Scientist: The target is a MerR family DNA-binding transcriptional regulator from Megamonas: MDKQYSIREVSAKFNLPASTLRYYEEVGILTDIPRNSSGKRIYLEKHINRVMYSHHFRYRLEVEASCSIQLLL

The starting design is a 79-residue minibinder: DDEERLDIGIHFFKHAVKKKNPTRARHILLILKDLFRKIPPSSKEGKKAYKTLRKIAKKAKNKPSLIDIYEAIAKFLAD

Predicted complex (target, then binder):
Amino acid sequence: MDKQYSIREVSAKFNLPASTLRYYEEVGILTDIPRNSSGKRIYLEKHINRVMYSHHFRYRLEVEASCSIQLLL
Amino acid sequence: DDEERLDIGIHFFKHAVKKKNPTRARHILLILKDLFRKIPPSSKEGKKAYKTLRKIAKKAKNKPSLIDIYEAIAKFLAD
């Protein structure tokens, strides 16, 4: 059964600003996000999984940038 | 799920191309290379990713502002 999350709940779950979640929509990582009758985003478990993988990818990208800097030493 | 990571990486790569950021694009390609050790390029997911990269490279080849990104993709595909 899929639990539903508000943008604030997802933001709190990952300690990410709502602007980062909107950025993931812009990039195309988060698609097909339902809206309730008030127009508020309803995140499903599949969206939570994509946020999780995106958060880990961004972390890996920061590590790669650090390794590139260390190659100059 | 390695398939999910690959798809996400491709989306971040497309964004780096849009922003004309070759340094970021190269770092993303390094992560994708590591994922391909787990997902063979001959797999369905690997073929889709390579097709997307070839398509981006074809468009980048004719744009002087994207020549560094084109060269990064070409080097990656030669692997």
């Amino acid at each position: 059964m899929d639990k539903q999350y508000s943008i604030r709940e997802v933001s709190a779950k990952f300690n990410l600003p709502a602007s980062t979640l909107r950025y993931y929509e812009e990039v195309g990582i988060l698609t097909d996000i339902p809206r309730n009758s008030s127009g508020k985003r309803i995140y499903l478990e599949k969206h939570i999984n994509r946020v999780m993988y995106s958060h880990h990818f961004r972390y890996r990208l920061e590590v790669e940038a650090s390794c590139s800097i260390q190659l100059l030493l | 799920d390695d398939e999910e990571r690959l798809d996400i990486g491709i989306h971040f790569f497309k964004h780096a191309v849009k922003k004309k950021n070759p340094t970021r694009a190269r770092h993303i390609l390094l992560i994708l290379k590591d994922l391909f050790r787990k997902i063979p390029p001959s797999s369905k997911e690997g073929k889709k990713a390579y097709k997307t990269l070839r398509k981006i490279a074809k468009k980048a080849k004719n744009k002087p502002s994207l020549i560094d990104i084109y060269e990064a993709i070409a080097k990656f595909l030669a692997d």

What does the site look like?

Colleague: It is mostly helical. The binder's first helix lays Ile8 and Phe12 against target Ile29, Ser54 and Phe57, while its second rests Ile28 and Ile31 on target Phe57 and Leu61. The target also presents charged Arg50, Arg60 and Glu64. These structures, like every gain or loss in binding, are computational estimates rather than measurements.

Scientist: Should the binder changes Leu30Val, Ile31Leu and Leu35Asp go into the affinity-maturation round?

Colleague: Yes; they are predicted to boost binding. All sit in helix 2. Val30 settles against target Glu64, which leucine only grazed, and Leu31 gives up its own Glu64 contact but adds a backbone hydrogen bond to target Arg60. Asp35 replaces an unengaged leucine and takes over the Arg60 salt bridge from binder Asp34. Together they may anchor the helix better. This becomes the parent sequence, the one further changes build on.

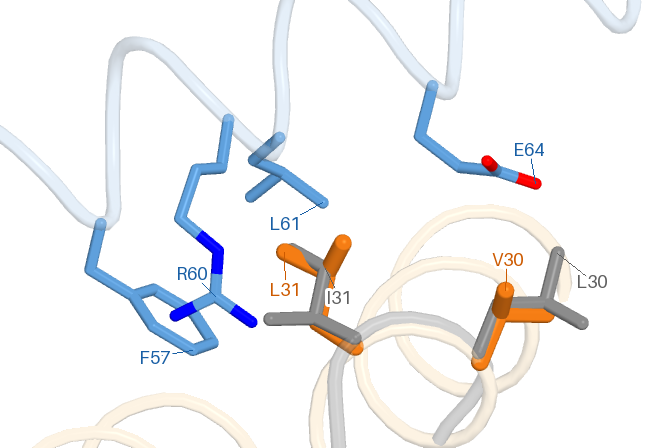
Ile31Leu and Leu30Val, with old side chains gray, new ones orange, and target Phe57, Arg60, Leu61 and Glu64 blue. Here and below, any dashes link polar atoms that lie close in one sampled model; the discussion ignores those that don't recur across predictions.

Scientist: How do His27Lys and Leu31Ile affect affinity?

Colleague: Predicted affinity decreases, so the parent sequence stays. His27 lies against target Glu64 and Ala65 and hydrogen-bonds to target Ser68, whereas lysine reaches only target Leu61. Ile31 keeps the hydrophobic contacts but lacks the backbone bond to target Arg60. Either loss could loosen helix 2.

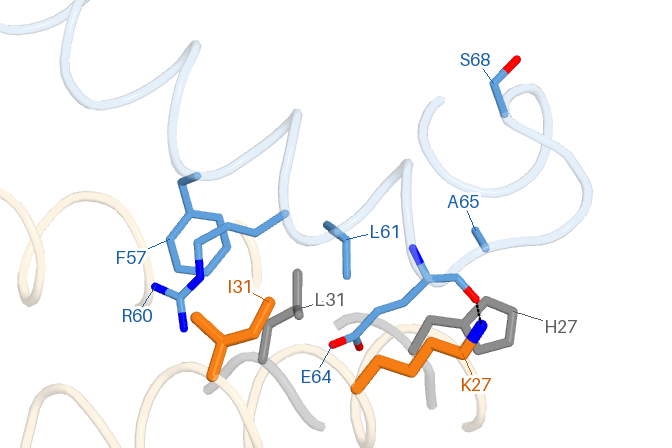
Leu31Ile and His27Lys beside target Arg60, Leu61, Glu64 and Ser68.

Scientist: Could Ile8Arg and Asp35Lys cost the binder some of its grip?

Colleague: Yes, the modelled grip loosens greatly, and the variant cannot be placed reliably on the target. The old contacts suggest why: arginine puts a charge where Ile8 nestles against target Arg50, Tyr53 and Ser54, and lysine reverses the charge that pairs with target Arg60.

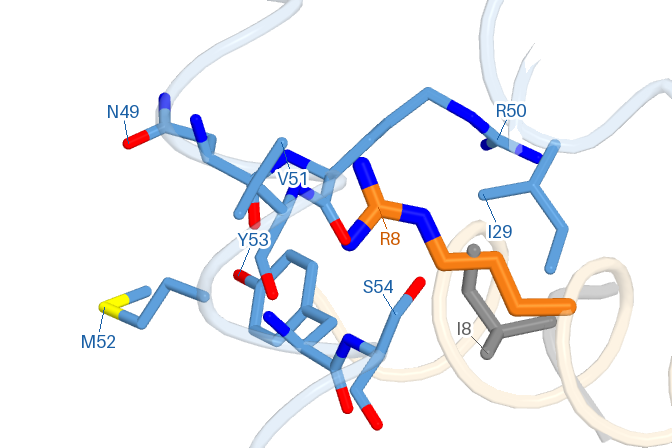
Ile8Arg overlaid on the parent sequence's pose, near target Ile29, Arg50, Tyr53 and Ser54.

Scientist: Are His11Lys and His15Gly worth taking forward?

Colleague: Yes; computed binding improves, and both join the parent sequence. In helix 1, Lys11 keeps histidine's contacts with target Gly28 and Ile29, despite sitting near the positive target Arg50. Gly15 gives up a hydrogen bond to target Tyr23 and most of its packing. However, binder Lys18 gains a salt bridge to target Glu26, which may outweigh those costs.

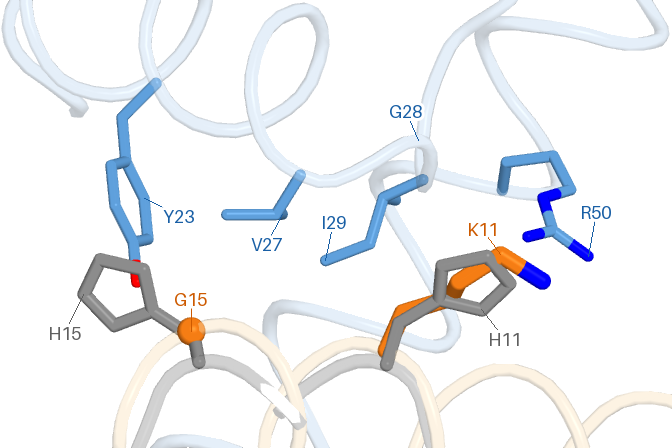
His11Lys and His15Gly with target Tyr23, Val27, Gly28, Ile29 and Arg50.

Scientist: Evaluate Asp1Trp with Asp35Thr.

Colleague: Predicted affinity falls sharply. At the binder's N-terminus, tryptophan leans on target Tyr53 in place of a backbone hydrogen bond. Neutral Thr35 cannot keep the salt bridge to target Arg60, and binder Leu31 loses its bond to that arginine too. The added ring apparently cannot make up for these polar links.

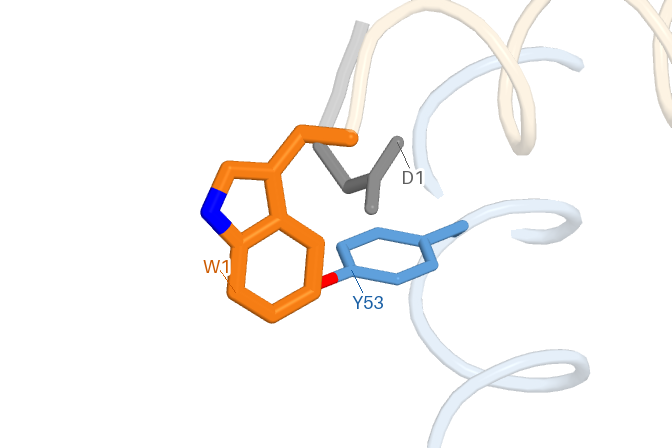
Asp1Trp beside target Tyr53.

Scientist: Could Glu4Thr, Lys11Arg and Lys19Ile weaken the hold?

Colleague: Yes, it is expected to weaken. Along helix 1, Thr4 still touches target Tyr53 but drops the salt bridge to target Arg50, and Ile19 leaves target Tyr23, where lysine rested. Arg11 keeps lysine's packing partners, so the losses at positions 4 and 19 are the more visible costs, though neither is isolated.

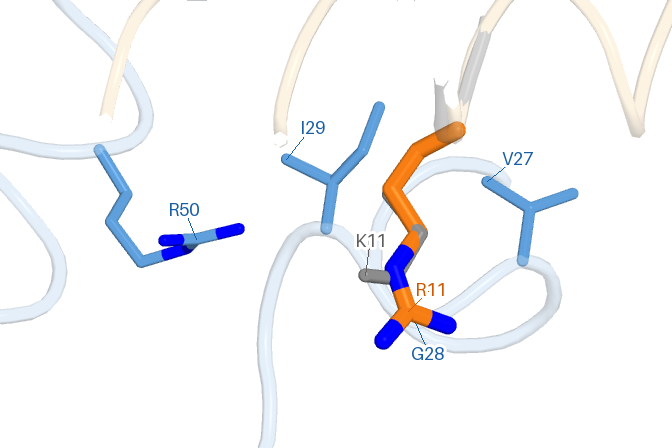
Lys11Arg near target Val27, Gly28, Ile29 and Arg50.

Scientist: Should Phe12Ile and Arg24Lys go into the maturation round?

Colleague: No; they are predicted to undermine binding severely. Phe12 spans target Tyr24, Ile29, Ser54 and Phe57, while the smaller, branched isoleucine reaches only the last. In helix 2, Lys24 meets target Leu61 just as arginine does, so the missing ring is the likelier cause.

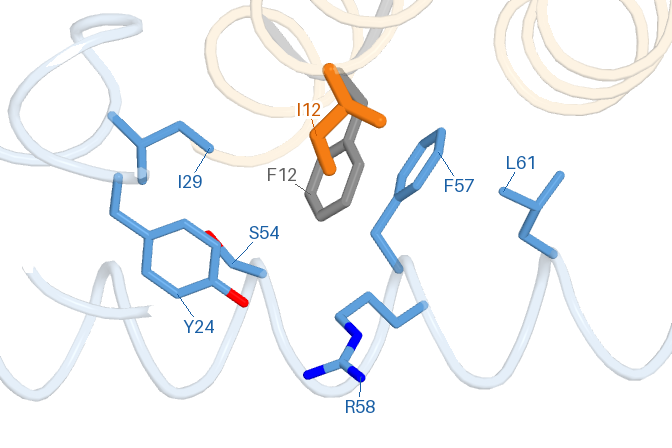
Phe12Ile among target Tyr24, Ile29, Ser54 and Phe57.

Scientist: What is the effect of Ile28Arg, Leu31Val and Gly46Tyr?

Colleague: Computed affinity decreases. Ile28 covers target Phe57 and Leu61; arginine keeps only Leu61, and its charge probably suits that greasy surface poorly. Val31 retains leucine's contacts and adds target Glu64. Position 46, in helix 3, has no lasting contact with the target either way.

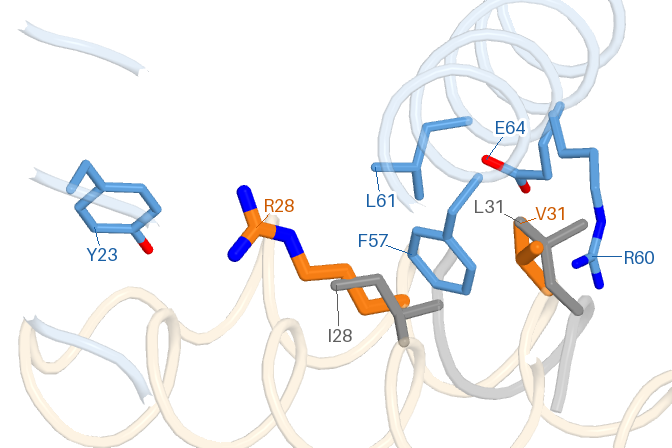
Leu31Val and Ile28Arg facing target Phe57, Arg60, Leu61 and Glu64.

Scientist: Might Lys18Ala and Val30Leu cost some grip?

Colleague: Yes, the predicted grip loosens. Alanine has neither the reach nor the charge for Lys18's salt bridge to target Glu26. Leu30 touches target Glu64 as valine does, which points toward the lost bridge as the explanation.

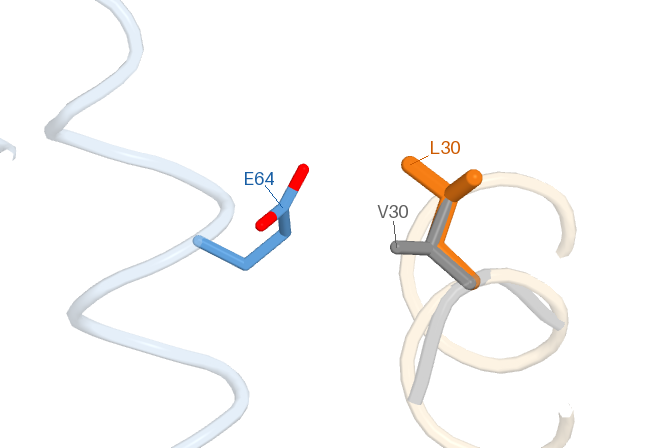
Val30Leu beside target Glu64.

Scientist: Do Arg5Phe and Phe12Met belong in the maturation round?

Colleague: No; modelled binding is far weaker. Phe5 extends arginine's contact with target Tyr53 to target His56 and Phe57, and Met12 keeps phenylalanine's partners while adding target Arg58. Binder Leu31 loses its bond to target Arg60, but the contacts hardly explain so large a drop. Flexible methionine may fill the space less well than a flat ring.

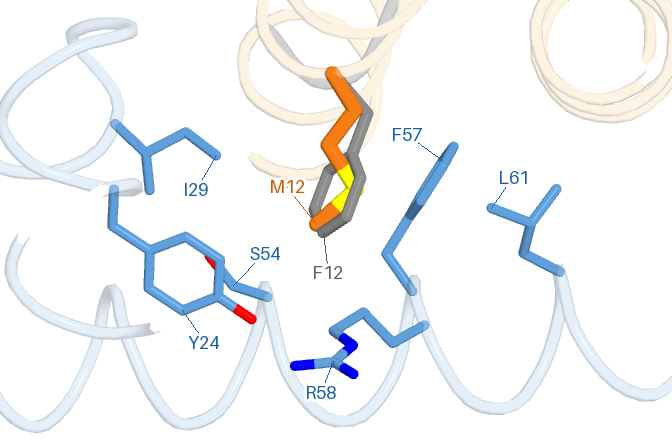
Phe12Met among target Tyr24, Ile29, Ser54, Phe57 and Arg58.

Scientist: Evaluate Phe12Gln, Gly15Pro and Arg24Asn together.

Colleague: Predicted affinity drops steeply, with no dependable bound structure to inspect. Plausibly, polar glutamine is a poor substitute for the ring against target Phe57, proline distorts helix 1, and asparagine is too short to reach target Leu61 as Arg24 does.

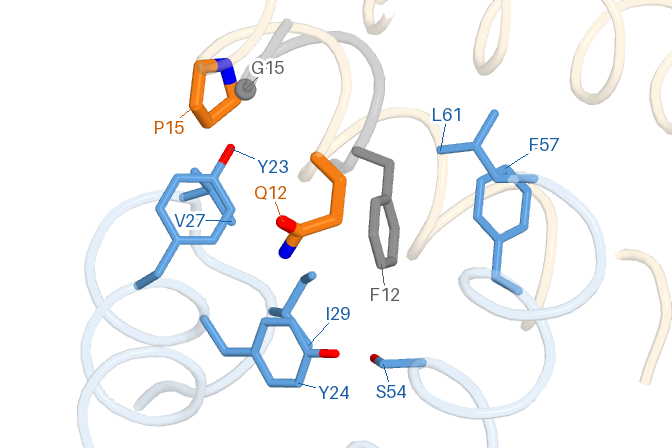
Phe12Gln and Gly15Pro overlaid on the parent sequence's pose, near target Tyr23, Tyr24, Val27 and Phe57.

Scientist: Could Glu4Asp, Lys19Ile and Val30Tyr loosen the binder's grip?

Colleague: Yes, the computed grip is much looser. Asp4 preserves the salt bridge to target Arg50, and the bulkier Tyr30 still meets target Glu64. Ile19 again loses target Tyr23, and binder Ile8 slips off target Phe57. That lost packing may contribute, though it does not obviously account for the size of the drop.

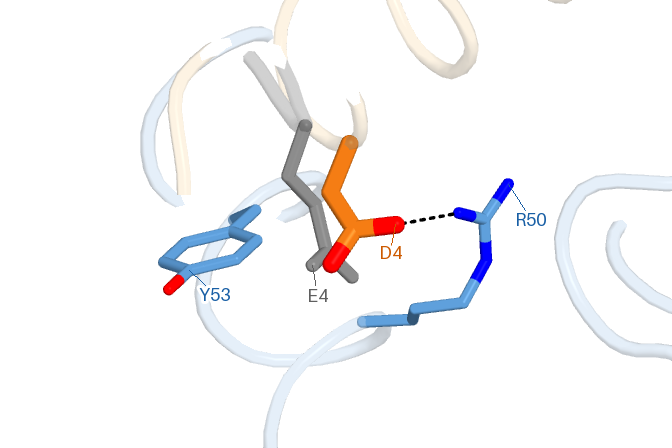
Glu4Asp with target Arg50 and Tyr53.

Scientist: Should Lys11His and His27Lys be carried forward?

Colleague: No; they are expected to undermine binding badly. His11 keeps the contacts with target Gly28 and Ile29, but Lys27 only brushes the target, losing histidine's packing and its hydrogen bond to target Ser68. Binder Val30 also leaves target Glu64, as in the earlier Lys27 variant, suggesting that the compact ring helps seat helix 2.

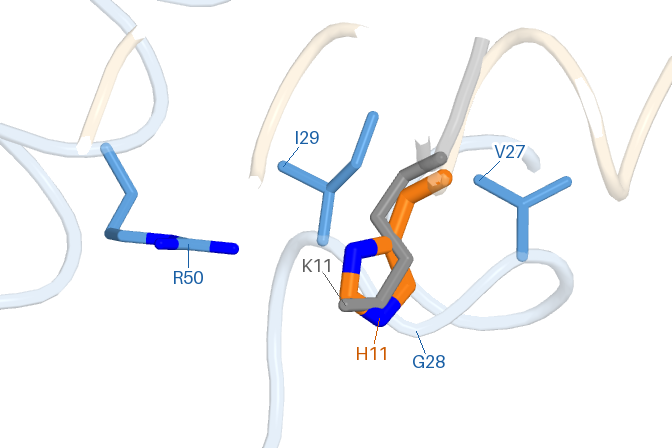
Lys11His near target Val27, Gly28, Ile29 and Arg50.

Scientist: What do Glu4Ile and Arg24Val do to affinity?

Colleague: Predicted affinity increases, and both enter the parent sequence. Ile4 stays on target Tyr53 without the salt bridge to target Arg50, so that bridge seems dispensable. Val24 trades target Leu61 for target Leu72, a hydrophobic match. Elsewhere, binder Phe12 reaches target Arg58, binder Lys19 hydrogen-bonds to the backbone of target Leu73, and binder His27 bonds to target Glu64. The gain may come from this broader settling.

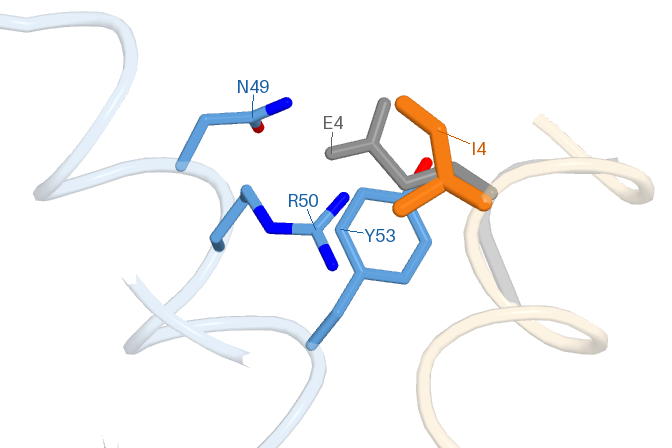
Glu4Ile beside target Asn49, Arg50 and Tyr53.

Scientist: Could Phe12Asn, Gly15Tyr and Leu31Val cost any grip?

Colleague: Yes, the modelled grip slackens. Asn12 hydrogen-bonds to target Tyr23 but keeps only target Phe57 among the ring's partners. Tyr15 covers target Tyr23 and Val27, which glycine scarcely reaches, yet binder Lys18 loses its salt bridge and binder Lys19 its contacts, perhaps through crowding. Val31 has the same partners as leucine.

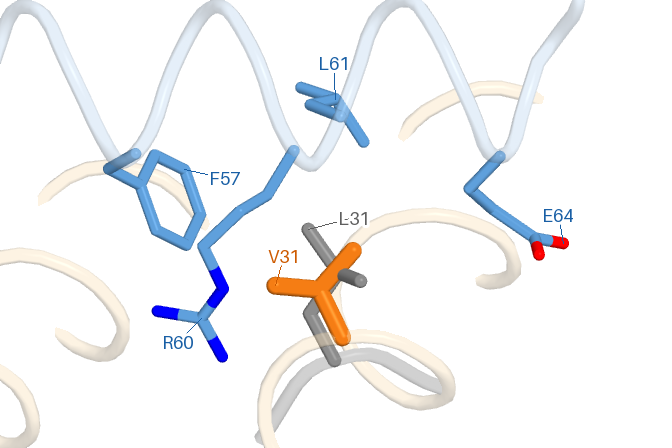
Leu31Val against target Phe57, Arg60, Leu61 and Glu64.

Scientist: Should Asp1Gln, Arg5Met and Leu31Met go into the maturation round?

Colleague: No; predicted binding declines. Met5 adds target Phe57 to its contact with target Tyr53, and Met31 preserves leucine's packing. But positions 1 and 31 lose their backbone hydrogen bonds to target Tyr53 and Arg60, respectively. These side chains may matter partly through how they position the backbone.

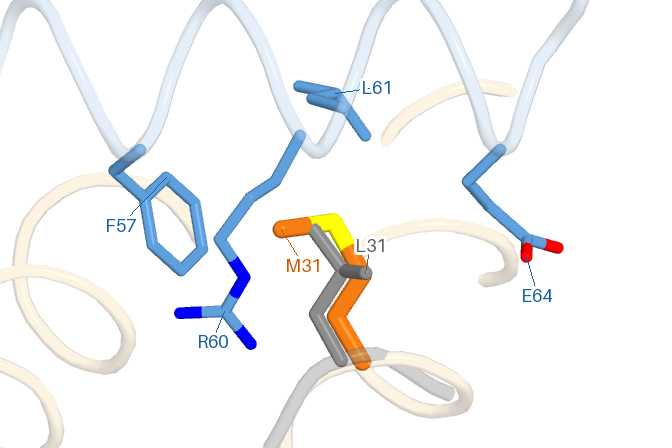
Leu31Met against target Phe57, Arg60, Leu61 and Glu64.

Scientist: Evaluate the effect of Arg5Ala and Asp35Val.

Colleague: Computed affinity decreases greatly. Alanine falls short of target Tyr53, where Arg5 rests, and valine cannot form Asp35's salt bridge to target Arg60. Binder Leu31 also loses its bond there. Every variant removing Asp35 fares far worse, which suggests the acid matters, although it never changes alone.

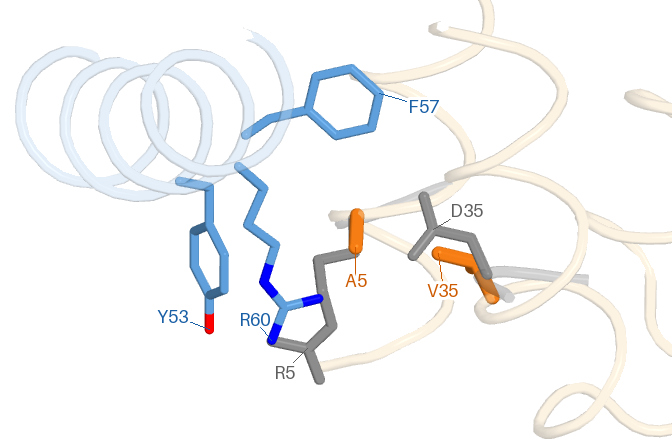
Arg5Ala and Asp35Val with target Tyr53, Phe57 and Arg60.

Scientist: Might Asp1Glu and Phe12Tyr weaken the hold?

Colleague: Yes, the predicted hold weakens. Glu1 loses the backbone bond to target Tyr53. Tyr12 hydrogen-bonds to target Tyr24 and the backbone of target Ser54, but gives up phenylalanine's packing against target Tyr24 and Leu73. Burying a hydroxyl means stripping away its water, a cost the new bonds may not repay.

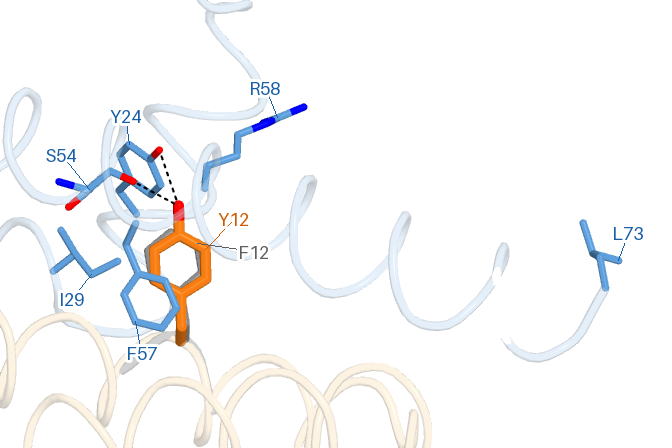
Phe12Tyr among target Tyr24, Ile29, Ser54, Phe57, Arg58 and Leu73.

Scientist: Are Lys11Trp and Leu31Pro worth taking forward?

Colleague: No; modelled binding is far weaker, and the binder shifts on the target. Trp11 leaves target Gly28 and picks up target Val27 and Leu72, while binder Phe12 loses part of its packing and binder Lys18 its salt bridge. Pro31 keeps none of leucine's contacts and, lacking a backbone amide hydrogen, probably disrupts helix 2.

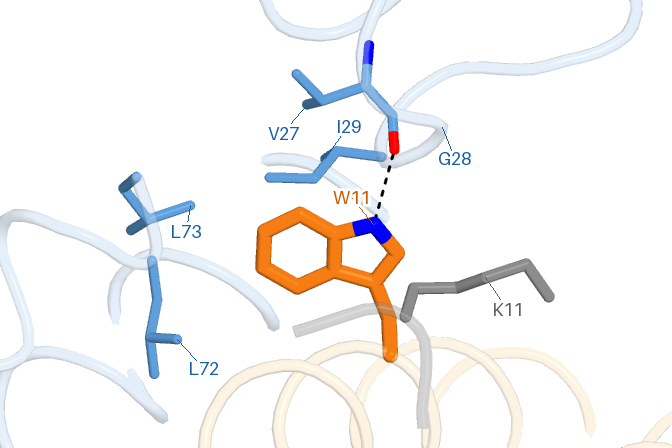
Lys11Trp near target Val27, Gly28, Ile29, Leu72 and Leu73.

Scientist: Which design comes out best overall?

Colleague: The one carrying Glu4Ile, His11Lys, His15Gly, Arg24Val, Leu30Val, Ile31Leu and Leu35Asp. It is predicted to bind far better than the starting design, with a confidently modelled interface. Its sequence is: DDEIRLDIGIKFFKGAVKKKNPTVARHILVLLKDDFRKIPPSSKEGKKAYKTLRKIAKKAKNKPSLIDIYEAIAKFLAD

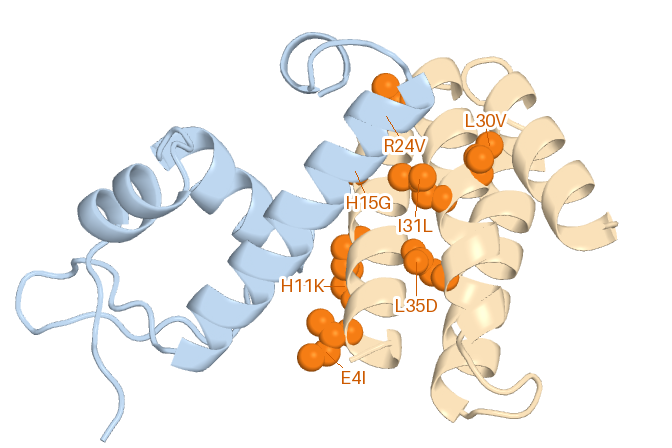
The final complex, with the target pale blue, the binder pale orange and side chains that differ from the start as orange spheres.

Scientist: So what does this target want from a binder?

Colleague: The changes come in groups, so individual preferences are inferences. The predictions favor a hydrophobic center of Ile8, Phe12, Ile28 and Leu31 over target Ile29, Phe57 and Leu61, with a plain aromatic ring at position 12. Around it, they favor matched polar partners: Asp35 for target Arg60, Lys18 for target Glu26, His27 for target Glu64, and Lys19 by target Tyr23 and Leu73. Asp1, Ile4 and Arg5 suit target Tyr53, lysine is accepted at position 11, and small residues suit positions 15, 24 and 30.

They disfavor arginine at positions 8 and 28, proline in the contacting helices, and replacing Phe12, His27 or Asp35. Extra contacts are a poor predicted trade when they come at the expense of those anchors.